Minibinder variants against a DNA polymerase III beta sliding clamp protein

The target is a DNA polymerase III beta sliding clamp central domain-containing protein from Streptosporangiaceae.

Target sequence, possibly a single domain of the protein: MTTQTTATRPGEITLTMTGRELRHFLGAVLPHAGTDPGFPPLTMVTLDAADGHLHALATDRYTLGITRHPLPEPTPGQLTVTVPAAALRAVTRQIAPRADVRLTLTGEGLTIEQLSDPHLTYRLPASTEHPFLPDWRPWLAQRARLAPDPVLTGPRGVALNPAYLARFRAATRDGLPLELRPAGKALFVTCGTHFLGVLMPMDLSQARAATPDPLTGWLPAVPAAVATLGRVAC

Starting binder, 82 residues: LRDYTDQEVKELEEEYEQTKVAIKAAKKLKKAAKKKIKKGKGSLDPPLHMKAIKNRIKILKQKKKDLKELLKEIYAQRRANA

Here is the predicted structure of the unmutated complex.
Amino acid sequence: MTTQTTATRPGEITLTMTGRELRHFLGAVLPHAGTDPGFPPLTMVTLDAADGHLHALATDRYTLGITRHPLPEPTPGQLTVTVPAAALRAVTRQIAPRADVRLTLTGEGLTIEQLSDPHLTYRLPASTEHPFLPDWRPWLAQRARLAPDPVLTGPRGVALNPAYLARFRAATRDGLPLELRPAGKALFVTCGTHFLGVLMPMDLSQARAATPDPLTGWLPAVPAAVATLGRVAC
Amino acid sequence: LRDYTDQEVKELEEEYEQTKVAIKAAKKLKKAAKKKIKKGKGSLDPPLHMKAIKNRIKILKQKKKDLKELLKEIYAQRRANA
């Protein structure tokens, strides 16, 4: 008897998709990868083949995105590598949207082949940098079902950095909405079943205590007769 | 110890210097991250960020040590063979 399925045994995963599907698969997470070469662990994309899907994950510590694509065959184990986000951005721009592409993932990296007009091969070696979030499944499990923090449930709603929110536009496809779910201090973002992300809202509780609700100035005043009844009756 | 070419030795020397620069940069990031945690800026997991920076410094220091030892052995072998 021998055990053939462990995370430490490299295998080869091969799948095909269109160039448009590849652009969407990588494009959904690339906006979340950091660009500062001074801390390379945040400038990587984690590619993770397990659970019947190829996953891609990126984060710069302020947002996080994970997208997945079905594998043609279930895998018995897990294969995880990291590749530089900059290299994936460059290759994604070169792949024709209507072309068939073949992805081959091994422990040594990712190969992307455009299969016609013209046939092109891009070899992206696995990075030796440790990813910022190597154990992303337990990280999510610890956070995704937390009760929402009071900072997210107040009557003035959730405050967001618009540049961070804009990163999630790339996750949409086929007109599917983004769904934002408060959990703990975060918003978990889903789009269909193919995308999961995390966005940290701004905490404006101190500023909100000191200022009136900005919506108030857009609404009609309470009629004077209603407002004065309590004062006159006293 | 195998024979390293002059180009391979040059590449090792450059990697050693780049590793030194990377350690200095990571130490600056450690100081900046410590300051941002005190100011309460919203990020996904500040303790994990600090842990990742410290781990990167540890890895880089080991890489520097290994490169220094390898280069020292290469130079000693070249002197013995001269």

All structures and outcomes here come from computation, and none reflects a measurement of binding.

The first variant changes binder Leu48 to Glu, in helix 2, and is computed to be unfavorable relative to the starting design, which serves as the template. Leu48 rests against target Phe132, whereas the Glu variant cannot be placed on the target with confidence. A carboxylate is probably a poor substitute for a hydrocarbon side chain beside an aromatic ring.

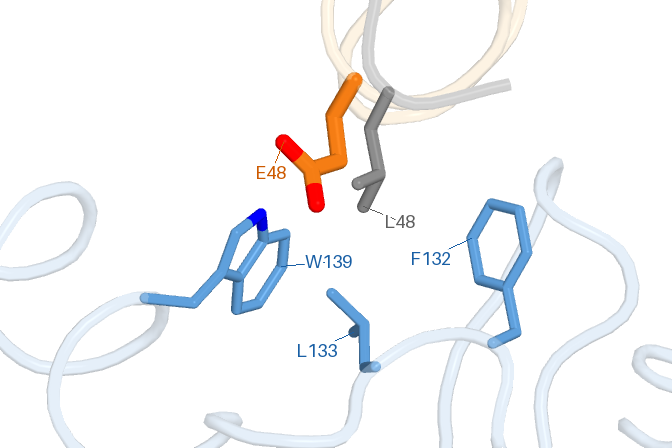
Binder Leu48 to Glu, with the old side chain in gray, the new one in orange, and target Phe132, Leu133 and Trp139 in blue. Dashes in these pictures mark polar contacts in a single prediction; the text goes by what most predictions agree on, which may be fewer bonds.

Binder Arg56 to Asn, also in helix 2, is disfavored by the calculation. The arginine lies against target Phe39 and Pro40 and forms a salt bridge with target Glu129. Asparagine is neutral and much shorter, so it may fail to reach this patch, although the variant yields no reliable complex in which to check.

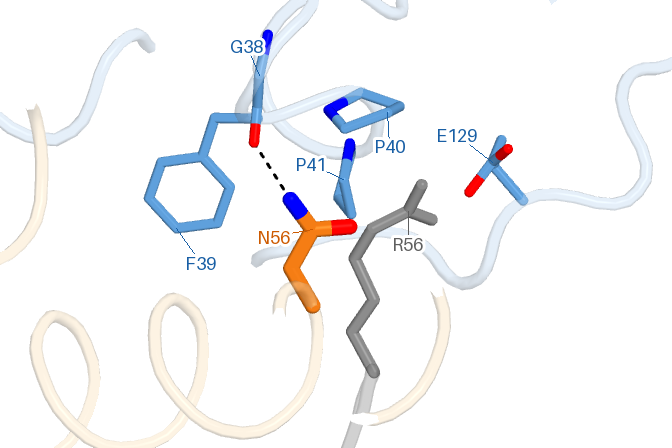
Binder Arg56 to Asn, shown with target Phe39, Pro40, Pro41 and Glu129.

Changing binder Arg56 to Lys gives a poorer predicted binder than the template. Lysine retains the positive charge that could pair with target Glu129, yet the binder's placement becomes uncertain. Charge alone appears insufficient, and the flat guanidinium group of arginine may offer target Phe39 and Pro40 a surface that lysine lacks.

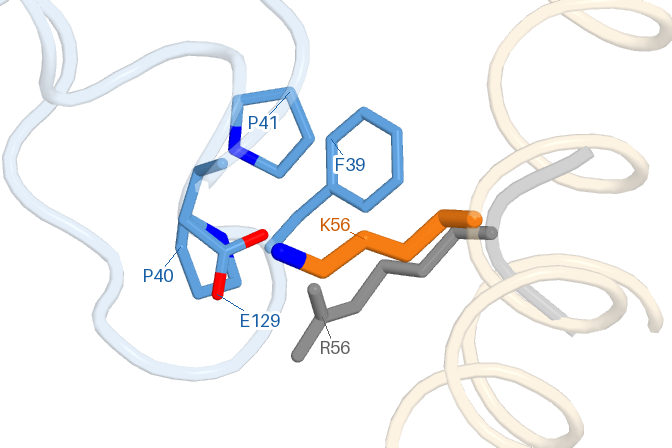
Binder Arg56 to Lys, overlaid on the template's pose near target Phe39, Pro40, Pro41 and Glu129.

Binder Leu48 to Tyr is computed to be unfavorable. An aromatic ring could in principle stack on target Phe132, the partner of Leu48, but no dependable binding arrangement emerges. Tyrosine may be too bulky or too rigid to sit where the branched leucine does.

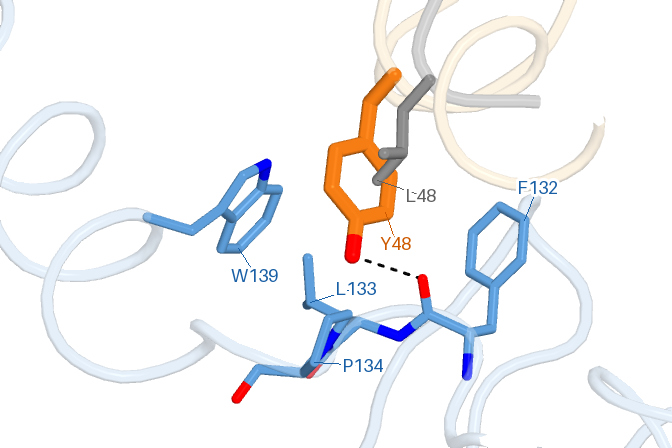
Binder Leu48 to Tyr beside target Phe132, Leu133, Pro134 and Trp139.

With binder Leu48 changed to Phe, the variant is a poorer predicted binder. Its position on the target is unresolved, so the fate of the contact with target Phe132 is unknown. Phenylalanine has no hydroxyl, which suggests that polarity is not the whole problem at this position. Together, the Glu, Tyr and Phe variants point to a preference for a moderately sized aliphatic side chain, and Leu48 stays.

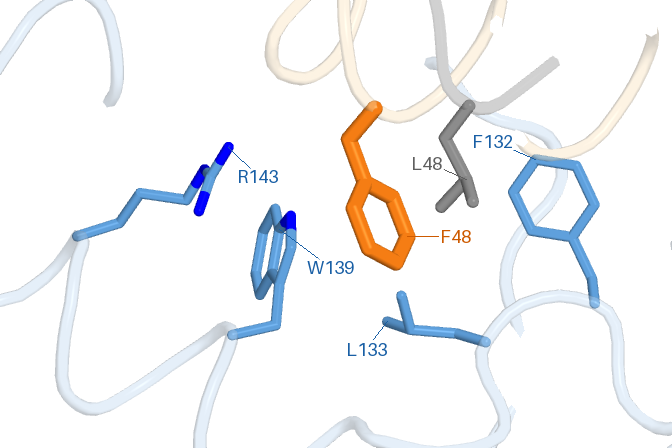
Binder Leu48 to Phe, with target Phe132, Leu133, Trp139 and Arg143.

The mutation of binder Asn55 to Glu, in helix 2, is disfavored by the calculation. Asn55 only grazes target His130, and the variant has no trustworthy docked structure. So marginal a contact does not explain the result.

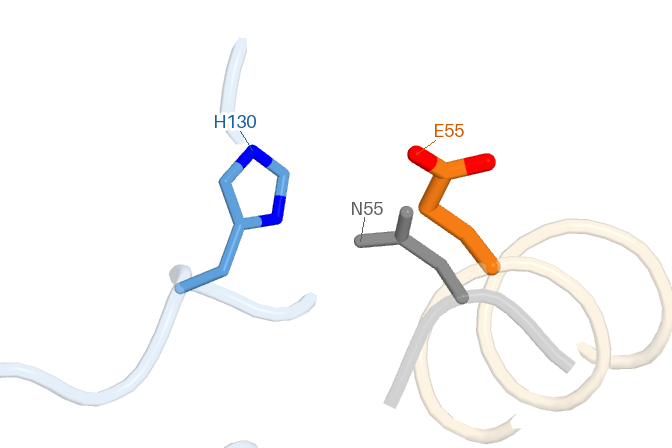
Binder Asn55 to Glu next to target His130.

Binder Asp45 to Asn, in the loop before helix 2, is computed to be unfavorable. Asp45 forms a hydrogen bond with target Trp139 and a salt bridge with target Arg143, both helical residues. With Asn, the model no longer settles on a clear complex. Since the amide is nearly the same size as the carboxylate, loss of the negative charge is the likely cause.

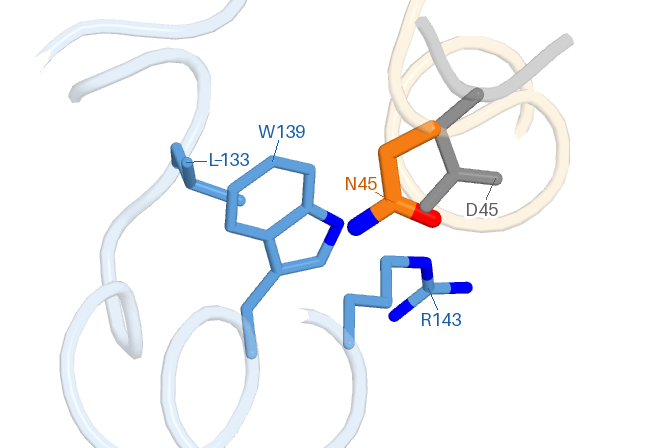
Binder Asp45 to Asn, shown with target Leu133, Trp139 and Arg143.

Changing binder Ile53 to Glu, in helix 2, makes a poorer predicted binder, and the starting design remains the template. Ile53 has a nonpolar contact with Phe39, on a target loop, while the variant's binding mode is uncertain. Holding a charge against that ring would probably cost the glutamate its water without supplying a polar partner.

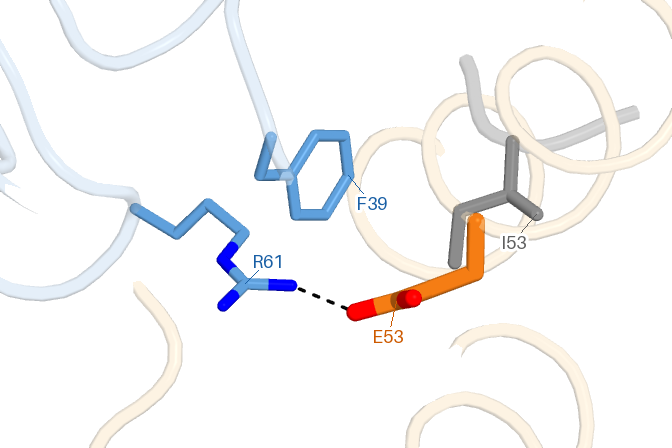
Binder Ile53 to Glu near target Phe39 and Arg61.

Binder Ser43 to Gly, in the loop, is favored by the calculation. Serine touches target Arg61 and Tyr62 and hydrogen bonds to Arg61, whereas glycine only brushes these residues and target Met200. However, the neighboring binder Gly42 gains a backbone hydrogen bond to Arg61. Glycine allows backbone angles that other residues resist, so the loop may fit the target more easily. This variant becomes the template.

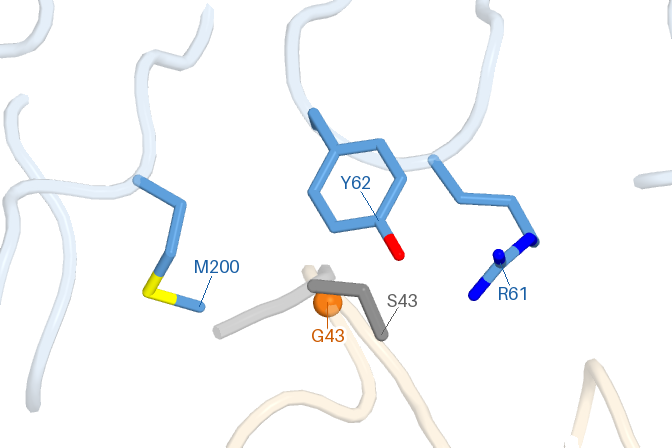
Binder Ser43 to Gly, with target Arg61, Tyr62 and Met200.

Binder Arg56 to Tyr gives a better predicted binder. Tyrosine gives up the salt bridge to target Glu129, keeps the contacts with target Phe39 and Pro40, and in this model also reaches target Pro41. Aromatic rings sit well against both phenylalanine and proline. Taken with the Asn and Lys variants, this suggests that a broad, flat group with enough reach matters more here than charge. Tyr56 joins Gly43 in the template.

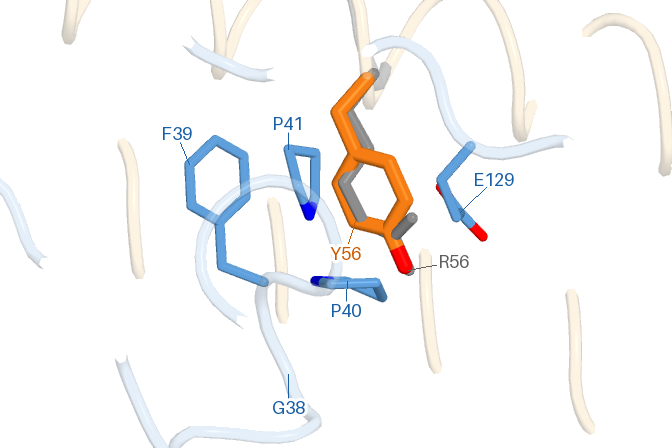
Binder Arg56 to Tyr beside target Phe39, Pro40, Pro41 and Glu129.

The mutation of binder Asp45 to Ser is strongly disfavored by the calculation. The template's links to target Trp139 and Arg143 give way to a complex too uncertain to interpret. Serine is short and, like asparagine, cannot form a salt bridge, which supports the inference that this position needs an acid. Asp45 is retained.

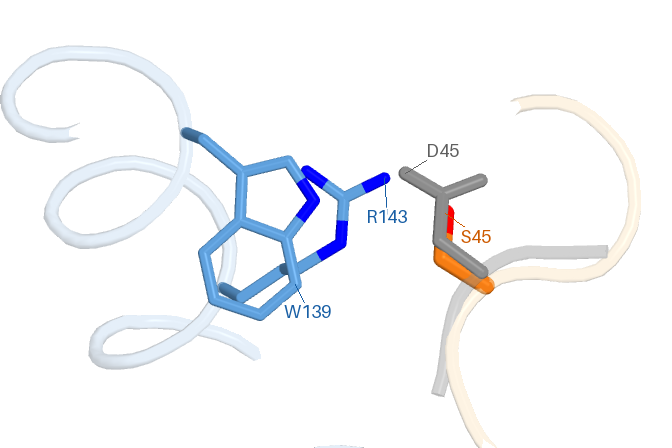
Binder Asp45 to Ser, overlaid on the template's pose near target Trp139 and Arg143.

Binder Leu29 to Tyr, in helix 1, is computed to be strongly favorable. Leucine meets only target Phe39, while tyrosine extends across Asp36, Gly38 and Phe39 of that target loop. Elsewhere, binder Leu44 gains contact with target Trp139 and loses it with target Thr63, binder His49 meets target Phe39, and binder Ile59 meets target His130. Wider coverage of the loop, perhaps with a small resettling of the binder, plausibly accounts for the gain. Tyr29 is carried forward with Gly43 and Tyr56.

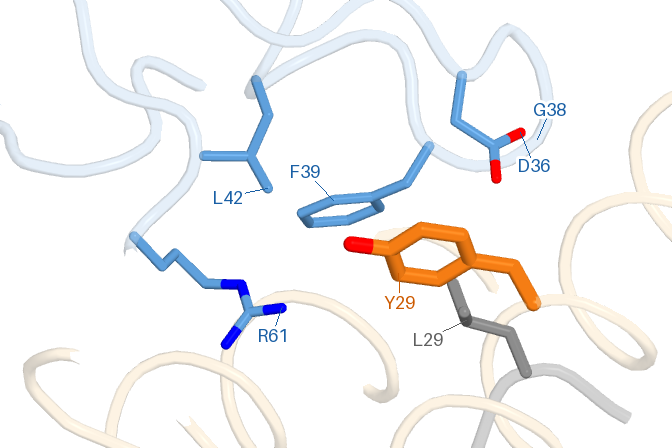
Binder Leu29 to Tyr, shown with target Asp36, Gly38, Phe39, Leu42 and Arg61.

Changing binder His49 to Trp, in helix 2, is computed to be about neutral. Histidine contacts target Phe39, Arg61 and Phe132 and hydrogen bonds to Arg61. Tryptophan still lies against Arg61 and Phe132, but lacks the hydrogen bond and the Phe39 contact. Its larger ring may make up for those losses. The template keeps His49.

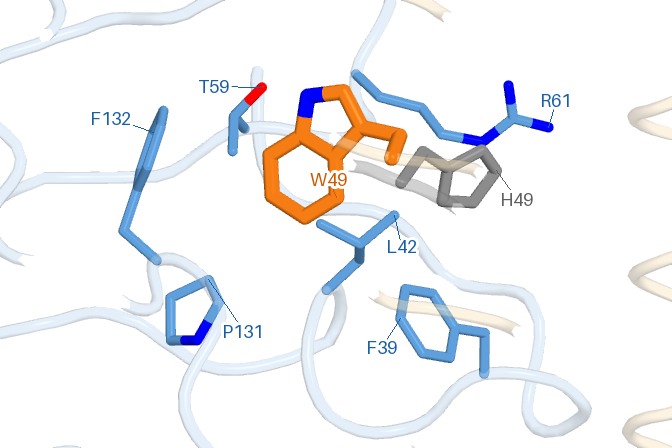
Binder His49 to Trp among target residues including Phe39, Thr59, Arg61 and Phe132.

Binder Gly43 to Glu leaves predicted binding essentially unchanged. Where glycine makes only glancing contact, glutamate rests on target Arg61 and Tyr62 and forms a salt bridge with Arg61. Binder Tyr29 also gains a hydrogen bond to that arginine, and binder Leu44 regains target Thr63. In exchange, the backbone hydrogen bonds of binder Lys41 to Tyr62 and binder Gly42 to Arg61 disappear, as does the bond from binder His49 to Arg61. Binder Lys36 also brings its positive charge close to the arginine. These changes appear to cancel, and Gly43 stays.

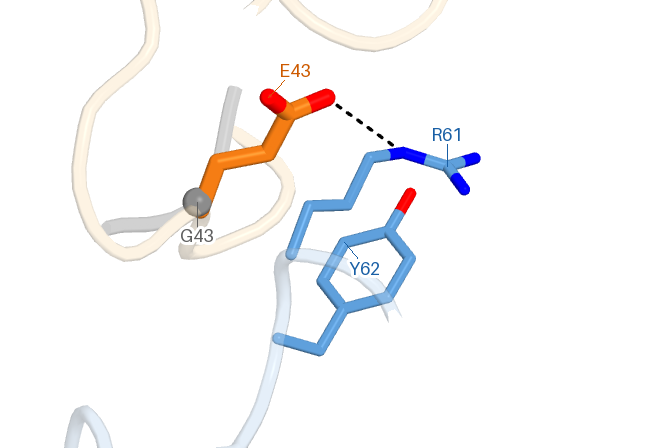
Binder Gly43 to Glu next to target Arg61 and Tyr62.

With binder Tyr29 changed to Lys, the variant is a poorer predicted binder. Lysine forms a salt bridge with target Asp36 and still touches target Gly38 and Phe39. Binder Leu44 picks up target Thr63, but binder Lys41 loses its backbone hydrogen bond to target Tyr62, and binder His49 loses contact with Phe39. The new charge pair seems not to repay the loss of the tyrosine side chain and these other interactions.

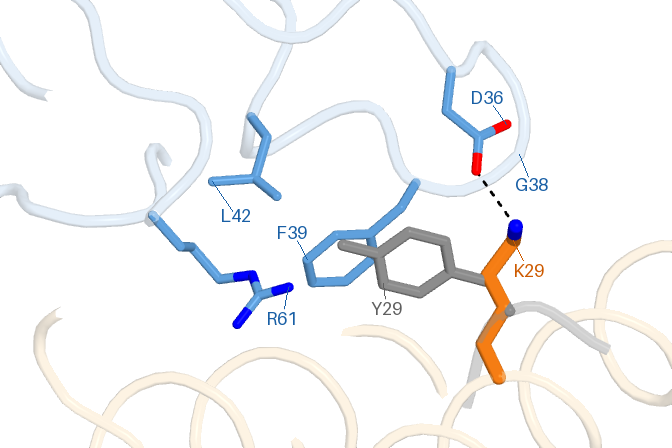
Binder Tyr29 to Lys, with target Asp36, Gly38, Phe39, Leu42 and Arg61.

Binder Tyr56 to Met is computed to be strongly unfavorable. In the current template, the tyrosine covers target Phe39 and Pro40. Methionine keeps only Phe39, and binder Ile59 also loses its contact with target His130. A flexible nonpolar chain is apparently not enough, consistent with this patch preferring a flat group that spans both the phenylalanine and the proline.

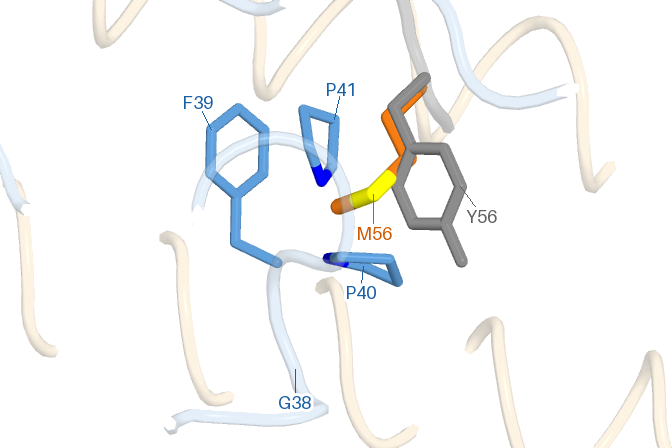
Binder Tyr56 to Met near target Gly38, Phe39, Pro40 and Pro41.

The mutation of binder Tyr29 to Phe is disfavored by the calculation. Both rings contact target Asp36, Gly38 and Phe39, although the variant loses the more distant contact between binder Ile59 and target His130. The comparison isolates the tyrosine hydroxyl as useful, but the local contacts do not show why, since it has no hydrogen bond to the target in the template. Tyr29 is retained.

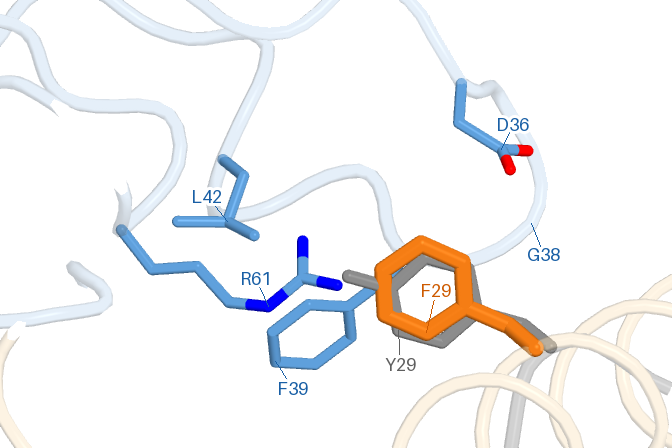
Binder Tyr29 to Phe beside target Asp36, Gly38, Phe39, Leu42 and Arg61.

Binder Asp45 to Glu is neither favored nor disfavored to any clear extent by the calculation. Like aspartate, glutamate touches and hydrogen bonds to target Trp139 and forms a salt bridge with target Arg143. Binder Leu44 gains a backbone hydrogen bond to target Arg61, while binder Ala52 and Ile59 lose their respective contacts with target Phe132 and His130. Set against the Asn and Ser variants, this suggests that the carboxylate matters more than its exact reach. The template keeps Asp45.

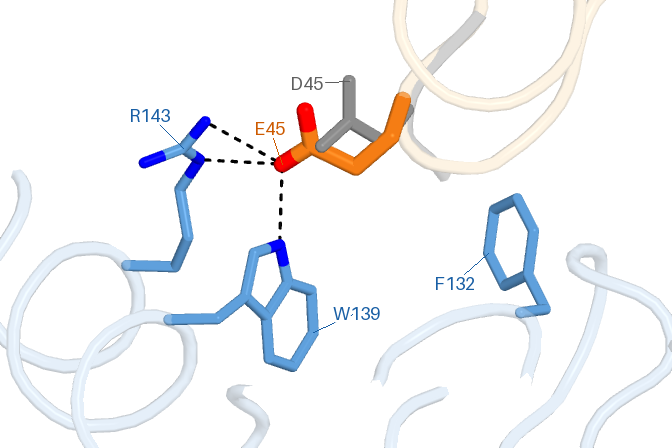
Binder Asp45 to Glu, shown with target Phe132, Trp139 and Arg143.

The best design in the series carries three binder mutations: Leu29 to Tyr, Ser43 to Gly and Arg56 to Tyr. It is a far better predicted binder than the starting design, and its interface is modelled with confidence.

Final sequence: LRDYTDQEVKELEEEYEQTKVAIKAAKKYKKAAKKKIKKGKGGLDPPLHMKAIKNYIKILKQKKKDLKELLKEIYAQRRANA

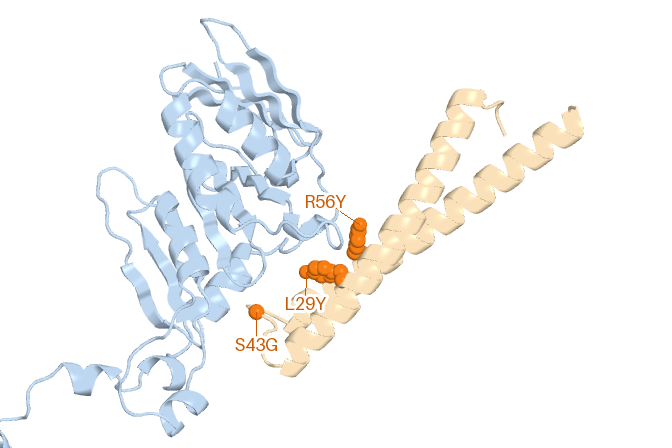
The whole final complex, with the target in pale blue, the binder in pale orange, and the side chains that differ from the start as orange spheres.

The predictions favor a binder that surrounds target Phe39 with rings and nonpolar side chains. Tyrosine is preferred at binder position 29, where it also covers target Asp36 and Gly38, over Leu, Lys and Phe. It is likewise preferred at binder position 56, where it also covers target Pro40, over Arg, Asn, Lys and Met. At both positions it outranks a side chain that makes a salt bridge. Binder Ile53 adds to the same patch, and Glu is best avoided there.

Against target Phe132, the calculations favor Leu at binder position 48 over an acid or a larger aromatic residue. Binder position 49, which lies against both that phenylalanine and target Arg61, accepts His or Trp. At binder position 55, Asn is preferred to Glu for reasons that remain unclear.

In the binder loop, the models favor an acid at position 45, either Asp or Glu, facing target Trp139 and Arg143, and they argue against neutral Asn or Ser. Position 43 does better with Gly than with Ser, and Glu serves about as well as Gly. The loop also makes backbone hydrogen bonds to target Arg61 and Tyr62 and sets binder Leu44 against target Trp139, Val198 and Met200. A nonpolar side chain therefore looks appropriate at position 44, although no variant tests it.